# A nanobody against the strand face of a Burkholderiaceae periplasmic protein

## The surface being covered

The binder covers a face of the target built mostly from strands, with a few loop residues at its edge. The middle is largely greasy, made of aliphatic and aromatic side chains. Around it lie polar groups, a histidine and an acidic residue. A good binder therefore has to fill the greasy patches closely and give the polar and charged groups suitable partners.

The target is a periplasmic protein from Burkholderiaceae, and the sequence may be only one domain of it.

Target sequence: MIITFASQPPVYQGDVPSLTFAAFADGEHIACTISAEALEDHFGAASWREEDLQQAFESHRSSIEGAAEHVLSRVGGTSTSVMLRSGFFRFREARAQTSSSRA

The binder is a nanobody, a single antibody domain that makes contact through three loops (CDR1, CDR2 and CDR3) and part of its framework.

Starting binder sequence: QVQLVESGGGLVQAGGSLRLSCVVSGSITSPYVMGWYRQAPGKQRELVAAIDTYGGTNYVDSVKGRFTISKDNAKKTVYLQMNSLKPEDTADYFCNLLLITPSGRNVWGQGTQVTVSS

Here is the predicted structure of the unmutated complex.
Amino acid sequence: MIITFASQPPVYQGDVPSLTFAAFADGEHIACTISAEALEDHFGAASWREEDLQQAFESHRSSIEGAAEHVLSRVGGTSTSVMLRSGFFRFREARAQTSSSRA
Amino acid sequence: QVQLVESGGGLVQAGGSLRLSCVVSGSITSPYVMGWYRQAPGKQRELVAAIDTYGGTNYVDSVKGRFTISKDNAKKTVYLQMNSLKPEDTADYFCNLLLITPSGRNVWGQGTQVTVSS
């Protein structure tokens, strides 16, 4: 599966505080969403205000897109949307911190 | 309700050009990605070109330098200019629109046939 991402700024969704961005996966456009909580907890967003979420996203765009690519590759081409919540990133950090704490 | 209508397909000799149009009916008030996909008989549908709300574009490698996607916001129309056409470009060409929302709603046109003869 070949996945690329649109370069436009992600779209803020205030009622579901989150940012949504587009991926191109084989024969489909797919909406990818990252929650405000994940941006705050894992990517340094200063608040849930749109400006702060956008800044956190753009500062970590490649990492966030890489996470989306990973999820899309595992579910195959049947999904039309993907949601990245704090729990997904918390799991990845726990694995990384476990390795570091074995010193 | 958003609908997409494609036009501009047809028969053309290799080396020729065609311009596809995709007209959007209804209102587009959110950021979006629009694009052209194609499907030849017996093959999977593939992305050809995409354009976002702010004019950012993506192309599949096989059409780079030959095809250009563009839009006219006033006419609510997205274009695919196809130059230096090859028999391998023969396919049904579909317009697609993705609204950039968590639900990821896609809208598809009915398609327009492009046939490139040698």

Residues are numbered sequentially along each chain, not by an antibody scheme. All structures and outcomes here are computed predictions, and no experiment has confirmed them.

In the starting model, the binder's CDR1 places Pro31 on the target's Val11 and Val33 on Phe24 and His29. CDR2 sets Ala50 and Asn58 against Phe24, and Asp52 and Tyr54 against Gln8. CDR3 brings Leu98 to His29 and Ile30, Ile100 to Val11 and Thr20, and Pro102 to Gln13 and Thr33. Framework Tyr37 contacts Gly27, Glu28 and His29. Each mutant below is compared with the baseline, meaning the best design so far.

## CDR3 at His29 and Ile30

The first mutant combines Y54H in CDR2 with L98Q in CDR3. It scores below the baseline. Tyr54 had rested on Gln8, and Leu98 on His29 and Ile30; the mutant's own pose is too uncertain to show what replaces those contacts. Glutamine's polar end is probably a poorer match for Ile30 than leucine, though the histidine may share the blame.

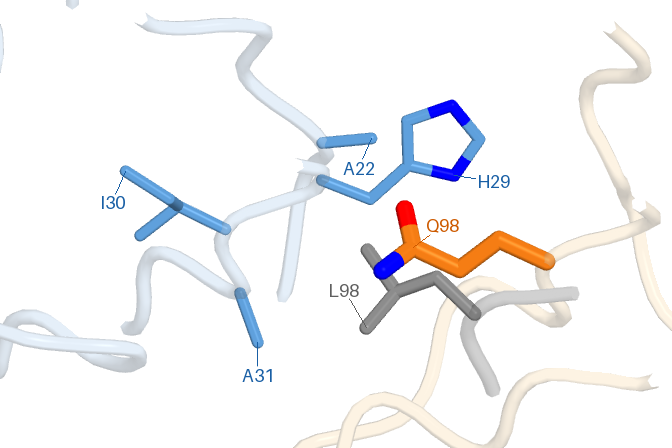
L98Q beside the target's His29, Ile30 and Ala31, with the old side chain in gray, the new one in orange and the target's residues in blue. Here and below, any dashes link polar atoms that lie close in one sampled model; only those that persist from model to model count as bonds in the text.

The next mutant makes one substitution, L98I, and its predicted affinity falls. Isoleucine is as greasy as leucine, so greasiness alone does not seem to satisfy this spot. Its different branching may fit less well against His29 and Ile30, but the modelled pose is not reliable enough to check.

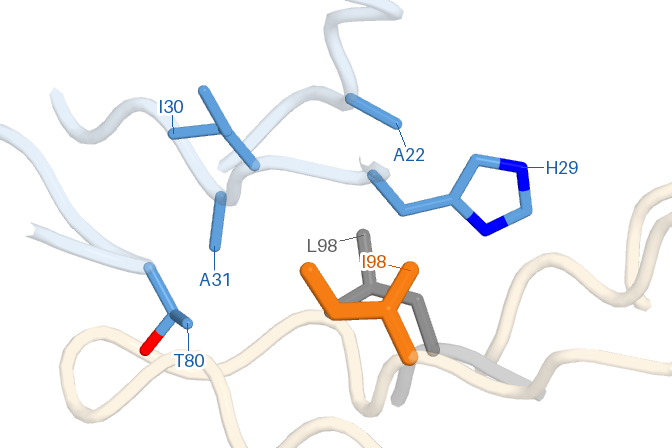
L98I beside the target's His29, Ile30 and Thr80.

L98R is then paired with G104T, also in CDR3. The modelled interaction gets much weaker. Arginine brings a long, charged chain to the place where leucine met Ile30, while threonine adds bulk where Gly104 had only grazed Ala31 and Thr80. Either could do harm, and this pair cannot separate them.

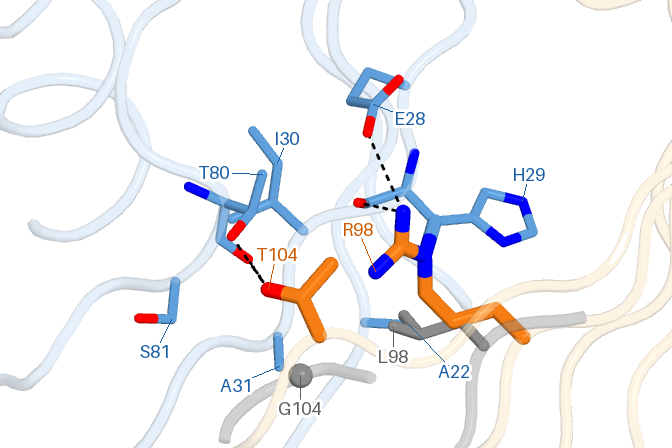
L98R and G104T beside the target's His29, Ile30, Ala31 and Thr80.

L98K, made alone, is also expected to reduce affinity by a large margin. No dependable pose emerges, but the likely problem is a positive charge taking the place of a greasy side chain next to Ile30. The baseline keeps Leu98.

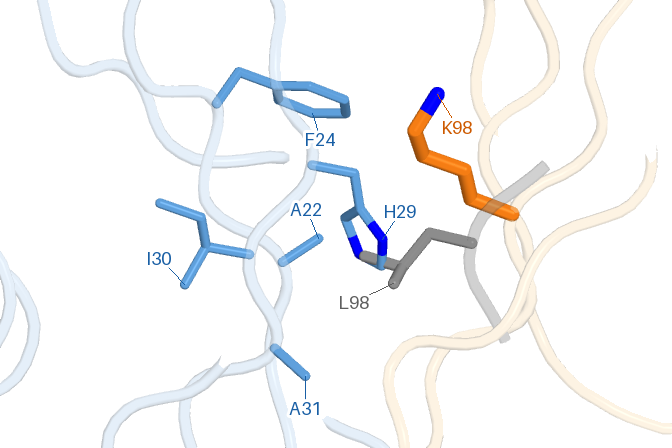
L98K beside the target's Phe24, His29 and Ile30.

## CDR1 and CDR2 over Val11 and Gln8

P31F in CDR1 and D52N in CDR2 come together, and the mutant scores below the baseline. Pro31 had sat against Val11, and Asp52 against Gln8. Phenylalanine is much larger than proline, and asparagine gives up aspartate's charge. With no trustworthy pose, the loss cannot be assigned to either.

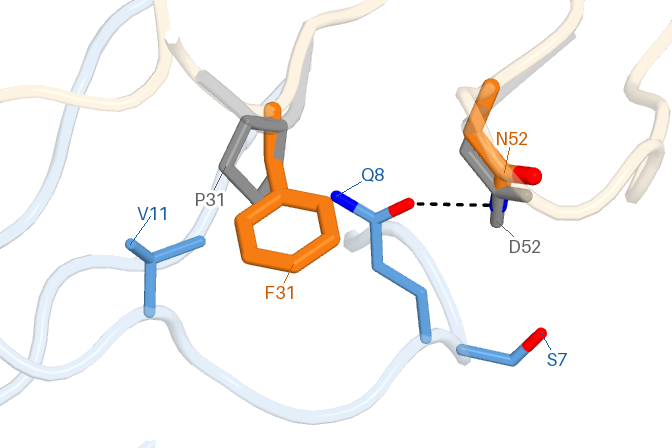
P31F and D52N beside the target's Ser7, Gln8 and Val11.

D52R tests position 52 alone. Here the modelled interface deteriorates badly. Arginine is far longer than aspartate and carries the opposite charge, so a clash of size or charge near Gln8 is plausible. The model gives no settled contacts that would tell the two apart.

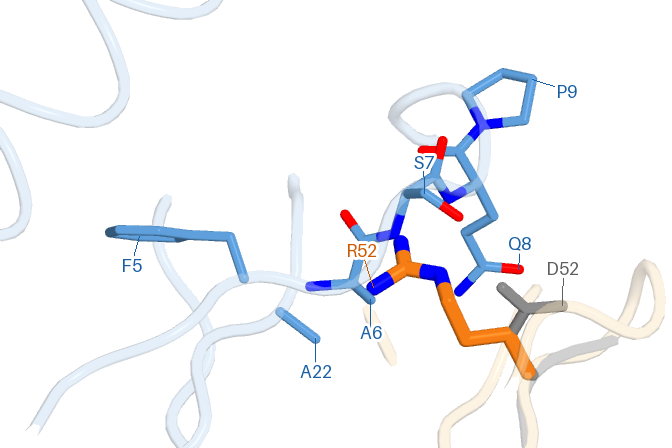
D52R, laid onto the earlier design's pose, beside the target's Ala6, Ser7 and Gln8.

## The far end of CDR3 beside His29

N106K changes a residue near the end of CDR3, and the mutant scores above the baseline, which it replaces. Asn106 had made a hydrogen bond to the backbone of His29. Lys106 keeps that bond, lies against His29 and adds a salt bridge with Glu28. The attraction between opposite charges is the likeliest source of the gain. Nearby, Tyr37 now hydrogen-bonds to Glu28 and Leu47 settles on Gly27, while Arg45 loses its bond to the Gly27 backbone.

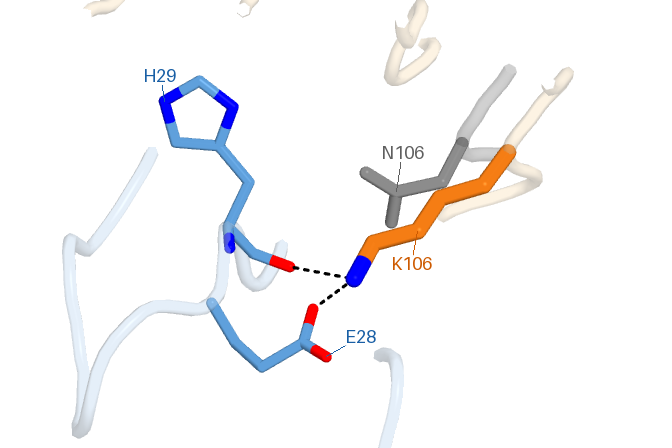
N106K beside the target's Glu28 and His29.

## CDR3 along Ala31 and Thr80

On this new baseline, D52A in CDR2 is joined by G104R in CDR3. Predicted affinity falls steeply. Alanine removes the acidic group that faced Gln8, and arginine puts a large charged chain where glycine had just skimmed Ala31 and Thr80. The pose is unreliable, so the damage cannot be divided between them.

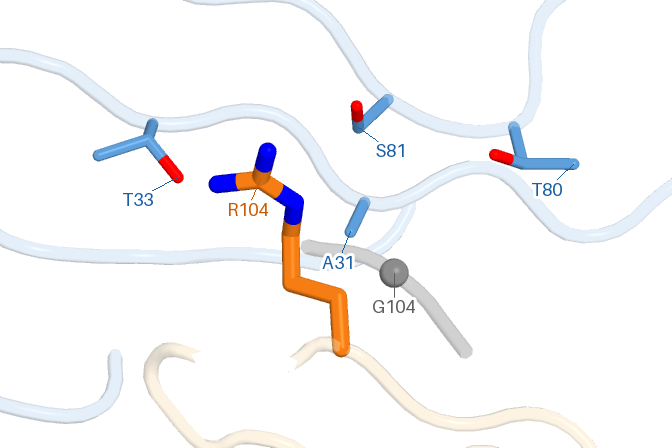
G104R, laid onto the earlier design's pose, beside the target's Ala31, Thr80 and Ser81.

L98Y and P102N, both in CDR3, make the next mutant, and the modelled interaction is much weaker. Leu98 had covered His29 and Ile30, and Pro102 had covered Gln13 and Thr33. Tyrosine is bulkier than leucine and asparagine more polar than proline, so both contacts may suffer, but the new arrangement cannot be read with confidence.

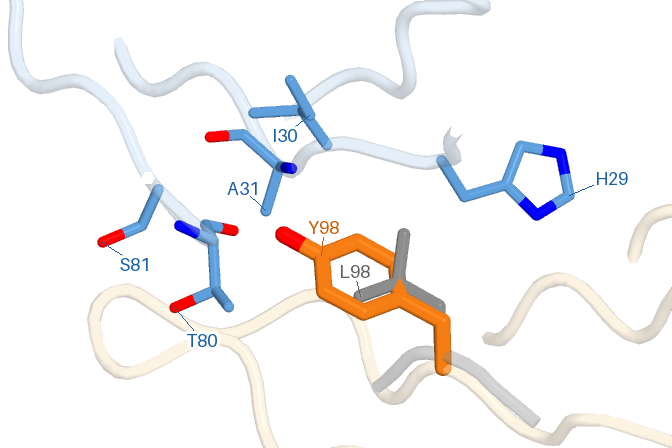
L98Y, laid onto the earlier design's pose, beside the target's His29, Ile30 and Ala31.

G104T now stands alone and scores far below the baseline. This substitution is therefore enough to cause a large predicted loss by itself, although the earlier result with L98R still does not show what arginine contributed. Threonine is stiffer than glycine as well as larger, which may disturb the loop beside Ala31 and Thr80.

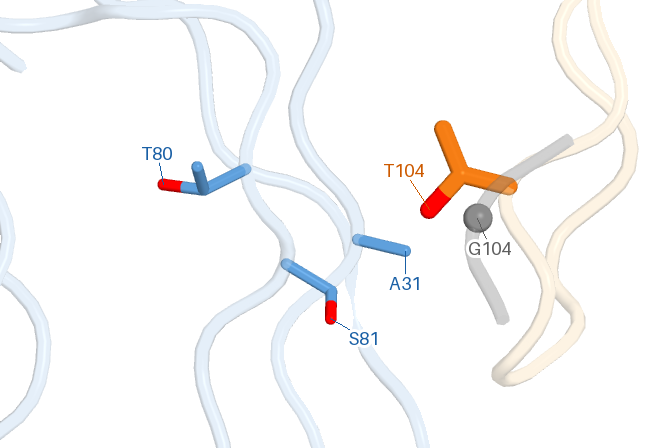
G104T beside the target's Ala31, Thr80 and Ser81.

S103D and G104Q alter neighbouring CDR3 residues, and together they are expected to reduce affinity. Gln104 does gain contacts: it hydrogen-bonds to the backbone of Ala31 and Ser79 and rests on Ala31 and Ser81. Asp103 finds no lasting partner. Meanwhile Tyr37 loses its bond to Glu28, and Leu47 loses its contacts with Gly27. Those framework losses may outweigh the gains at the loop.

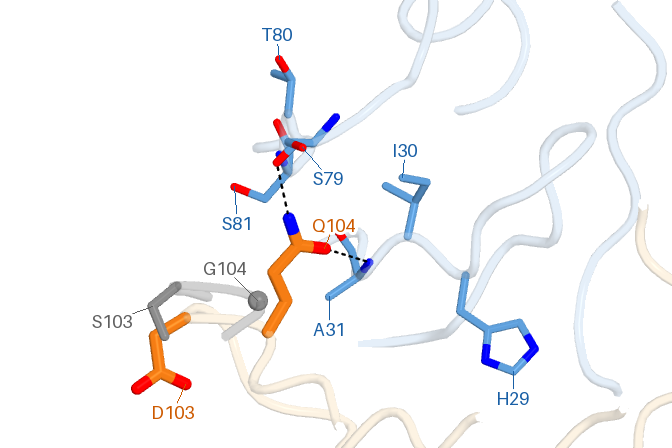
S103D and G104Q beside the target's Ala31, Ser79 and Ser81.

S103D returns with G104N, and this mutant scores level with the baseline, which stays as it is. Asn104 hydrogen-bonds to the Ala31 backbone and touches Ala31 and Ser81, while Asp103 again contributes no steady contact. Tyr37 still gives up Glu28, now for the His29 side chain, but Leu47 keeps Gly27. New polar contacts and lost ones may roughly cancel.

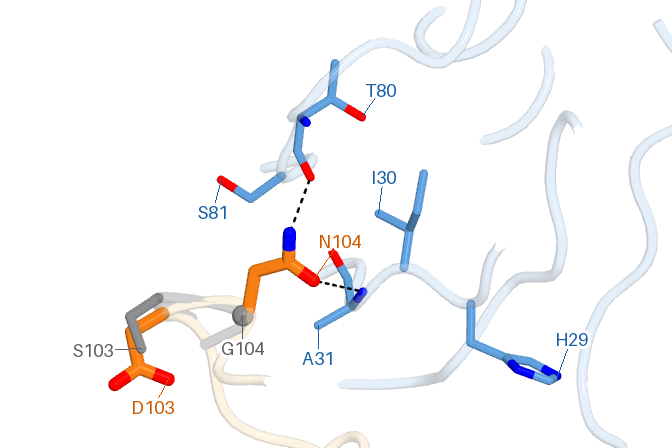
S103D and G104N beside the target's Ala31, Thr80 and Ser81.

## CDR2 at Phe24, with its CDR3 neighbours

A50Y in CDR2 and P102N in CDR3 form the next mutant, whose modelled interface deteriorates sharply. Ala50 had touched both Phe24 and His29; Tyr50 keeps only Phe24. Asn102 merely skims the area where Pro102 sat firmly on Gln13 and Thr33. Tyr37 also leaves Glu28, and Leu47 leaves Gly27. Tyrosine's bulk may force some of this shift, but the asparagine could be equally responsible.

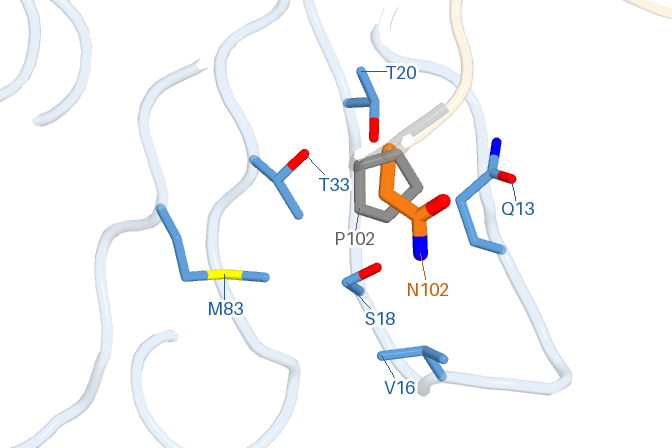
P102N beside the target's Gln13, Val16 and Thr33.

D52E in CDR2 is paired with G104A in CDR3, and the mutant scores below the baseline. Locally the contacts look richer: Glu52 hydrogen-bonds to Ser7 and to the backbone of Ser7 and Gln8, and Ala104 rests on Thr80 and Ser81. Against that, Tyr37 loses its hydrogen bond to Glu28. The contacts do not clearly explain why the balance is unfavorable.

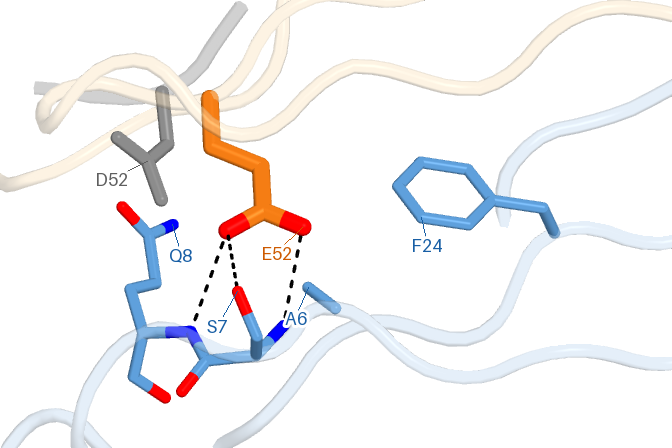
D52E beside the target's Ala6, Ser7 and Gln8.

A50L comes with T101N in CDR3, and predicted affinity falls again. Leu50 touches the same Phe24 and His29 as alanine did, and residue 101 makes only glancing contact before and after. What changes is the framework, where Tyr37 loses Glu28 and Leu47 loses its backbone hydrogen bond with Gly27. The larger leucine may push the domain slightly away, though T101N cannot be excluded.

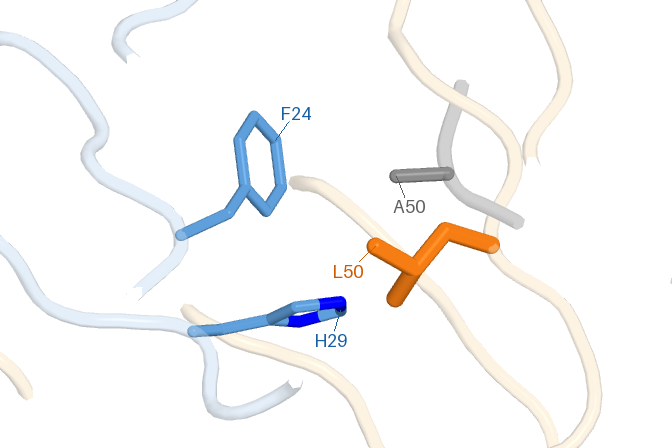
A50L beside the target's Phe24 and His29.

## CDR1 and outer CDR2 over Gln8 and Ser7

Y54L in CDR2 and S103T in CDR3 are made together. The modelled interaction gets stronger, and this mutant becomes the baseline. Leu54 stays against Gln8, as Tyr54 did, and its neighbour Thr53 now reaches Gln8 too. Residue 103 has only slight contact with either side chain. The smaller leucine may let CDR2 sit closer, but the pair shares the credit.

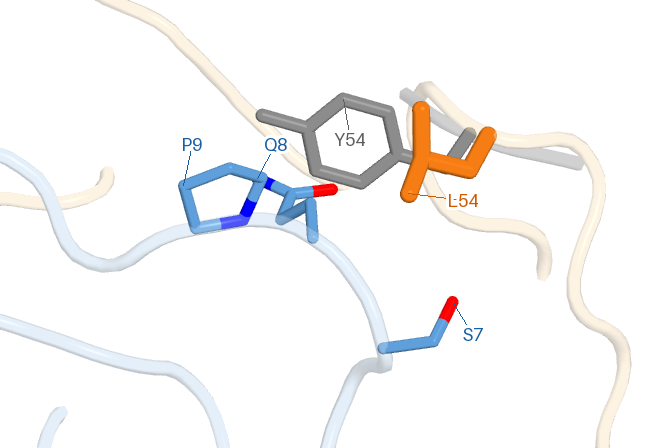
Y54L, with the old binder laid onto the new pose, beside the target's Ser7, Gln8 and Pro9.

P31M and M34Q both fall in CDR1, and predicted affinity is essentially unchanged. Met31 covers Val11 just as Pro31 did, one greasy residue standing in for another. Position 34 only brushes His29 in both versions. The baseline is kept.

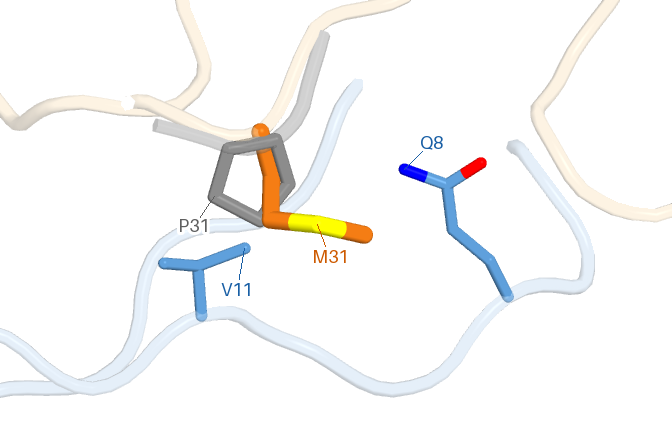
P31M beside the target's Gln8 and Val11.

G56K and N58A reshape the end of CDR2, and the mutant scores above the baseline, taking its place. Gly56 had hardly met Ser7; Lys56 lies against it and hydrogen-bonds to the backbone of Phe5. Ala58 loses asparagine's hydrogen bond to Thr4 but still covers Thr4 and Phe24, and Leu54 now reaches Ser7. The lysine's added reach is a reasonable explanation, although N58A may also help.

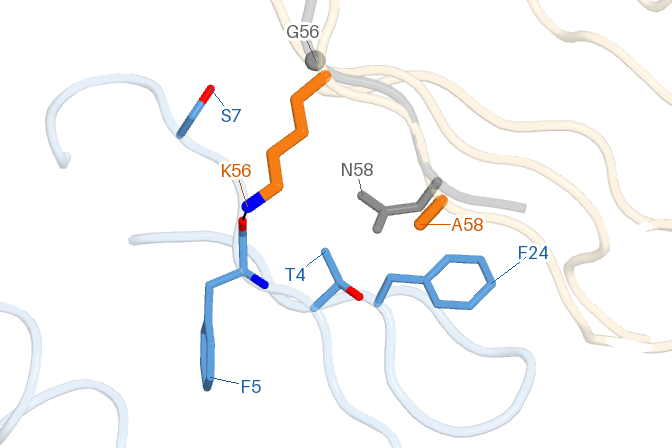
G56K and N58A beside the target's Thr4, Phe5, Ser7 and Phe24.

## CDR1 and CDR3 around His29

V33S in CDR1 and L98Y in CDR3 both change residues touching His29, and the mutant is expected to have reduced affinity. Ser33 gains a hydrogen bond to His29 but gives up Val33's contact with Ala22. Tyr98 hydrogen-bonds to the Ala31 backbone and keeps His29, yet loses Ile30. Pro102 also lets go of Thr33. Polar gains apparently do not repay the lost greasy contact, and the two effects cannot be separated.

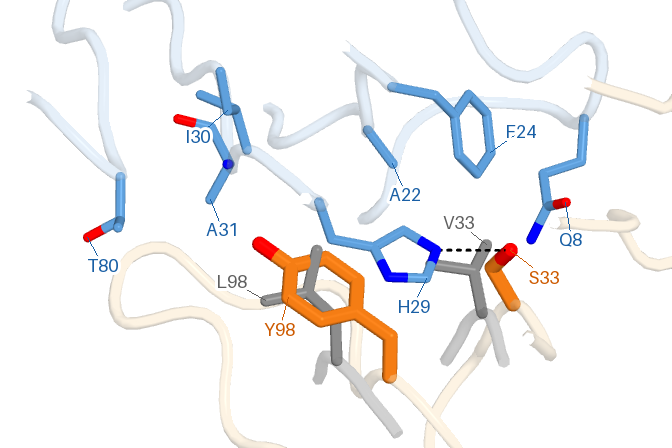
V33S and L98Y beside the target's Ala22, His29, Ile30 and Ala31.

## The assembled interface

The best design is the baseline that carries N106K, Y54L, S103T, G56K and N58A. It scores far above the starting binder, and its modelled interface is confident.

Final binder sequence: QVQLVESGGGLVQAGGSLRLSCVVSGSITSPYVMGWYRQAPGKQRELVAAIDTLGKTAYVDSVKGRFTISKDNAKKTVYLQMNSLKPEDTADYFCNLLLITPTGRKVWGQGTQVTVSS

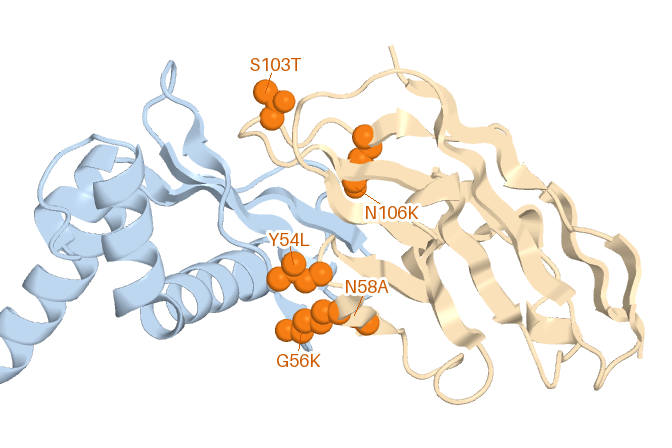
The whole final complex, with the target in pale blue, the binder in pale orange and the side chains that differ from the start as orange spheres.

## What this target wants from a binder

The predictions favor a greasy core with well-placed polar contacts at its rim. At binder position 98, leucine is preferred over every alternative tried. Isoleucine and lysine fall short on their own; glutamine, arginine and tyrosine do so only in combinations. Small Ala50 suits Phe24 and His29, since mutants with tyrosine or leucine there score lower, each alongside a second change. Pro102 appears worth keeping over Gln13 and Thr33, and Val33 over Ala22 and His29, with the same reservation. Position 31 seems to tolerate methionine in place of proline against Val11.

Charge pays where it has a partner. Lys106, beside Glu28, is the clearest single gain, whereas lysine at position 98, near Ile30, is strongly disfavored. Lys56 probably helps by reaching the Phe5 backbone, though it arrived with Ala58. Asp52 is best left alone: arginine is clearly harmful there, and asparagine, alanine and glutamate all appear in weaker mutants. Leu54 looks suitable over Gln8 and Ser7, but its benefit is not isolated from Thr103.

Gly104 calls for caution. Threonine alone is very costly, and only asparagine, paired with S103D, holds level. Finally, the predictions favor checking Tyr37 and Leu47 after any substitution, because several weaker mutants gain contacts locally while these framework residues lose theirs to Glu28 and Gly27.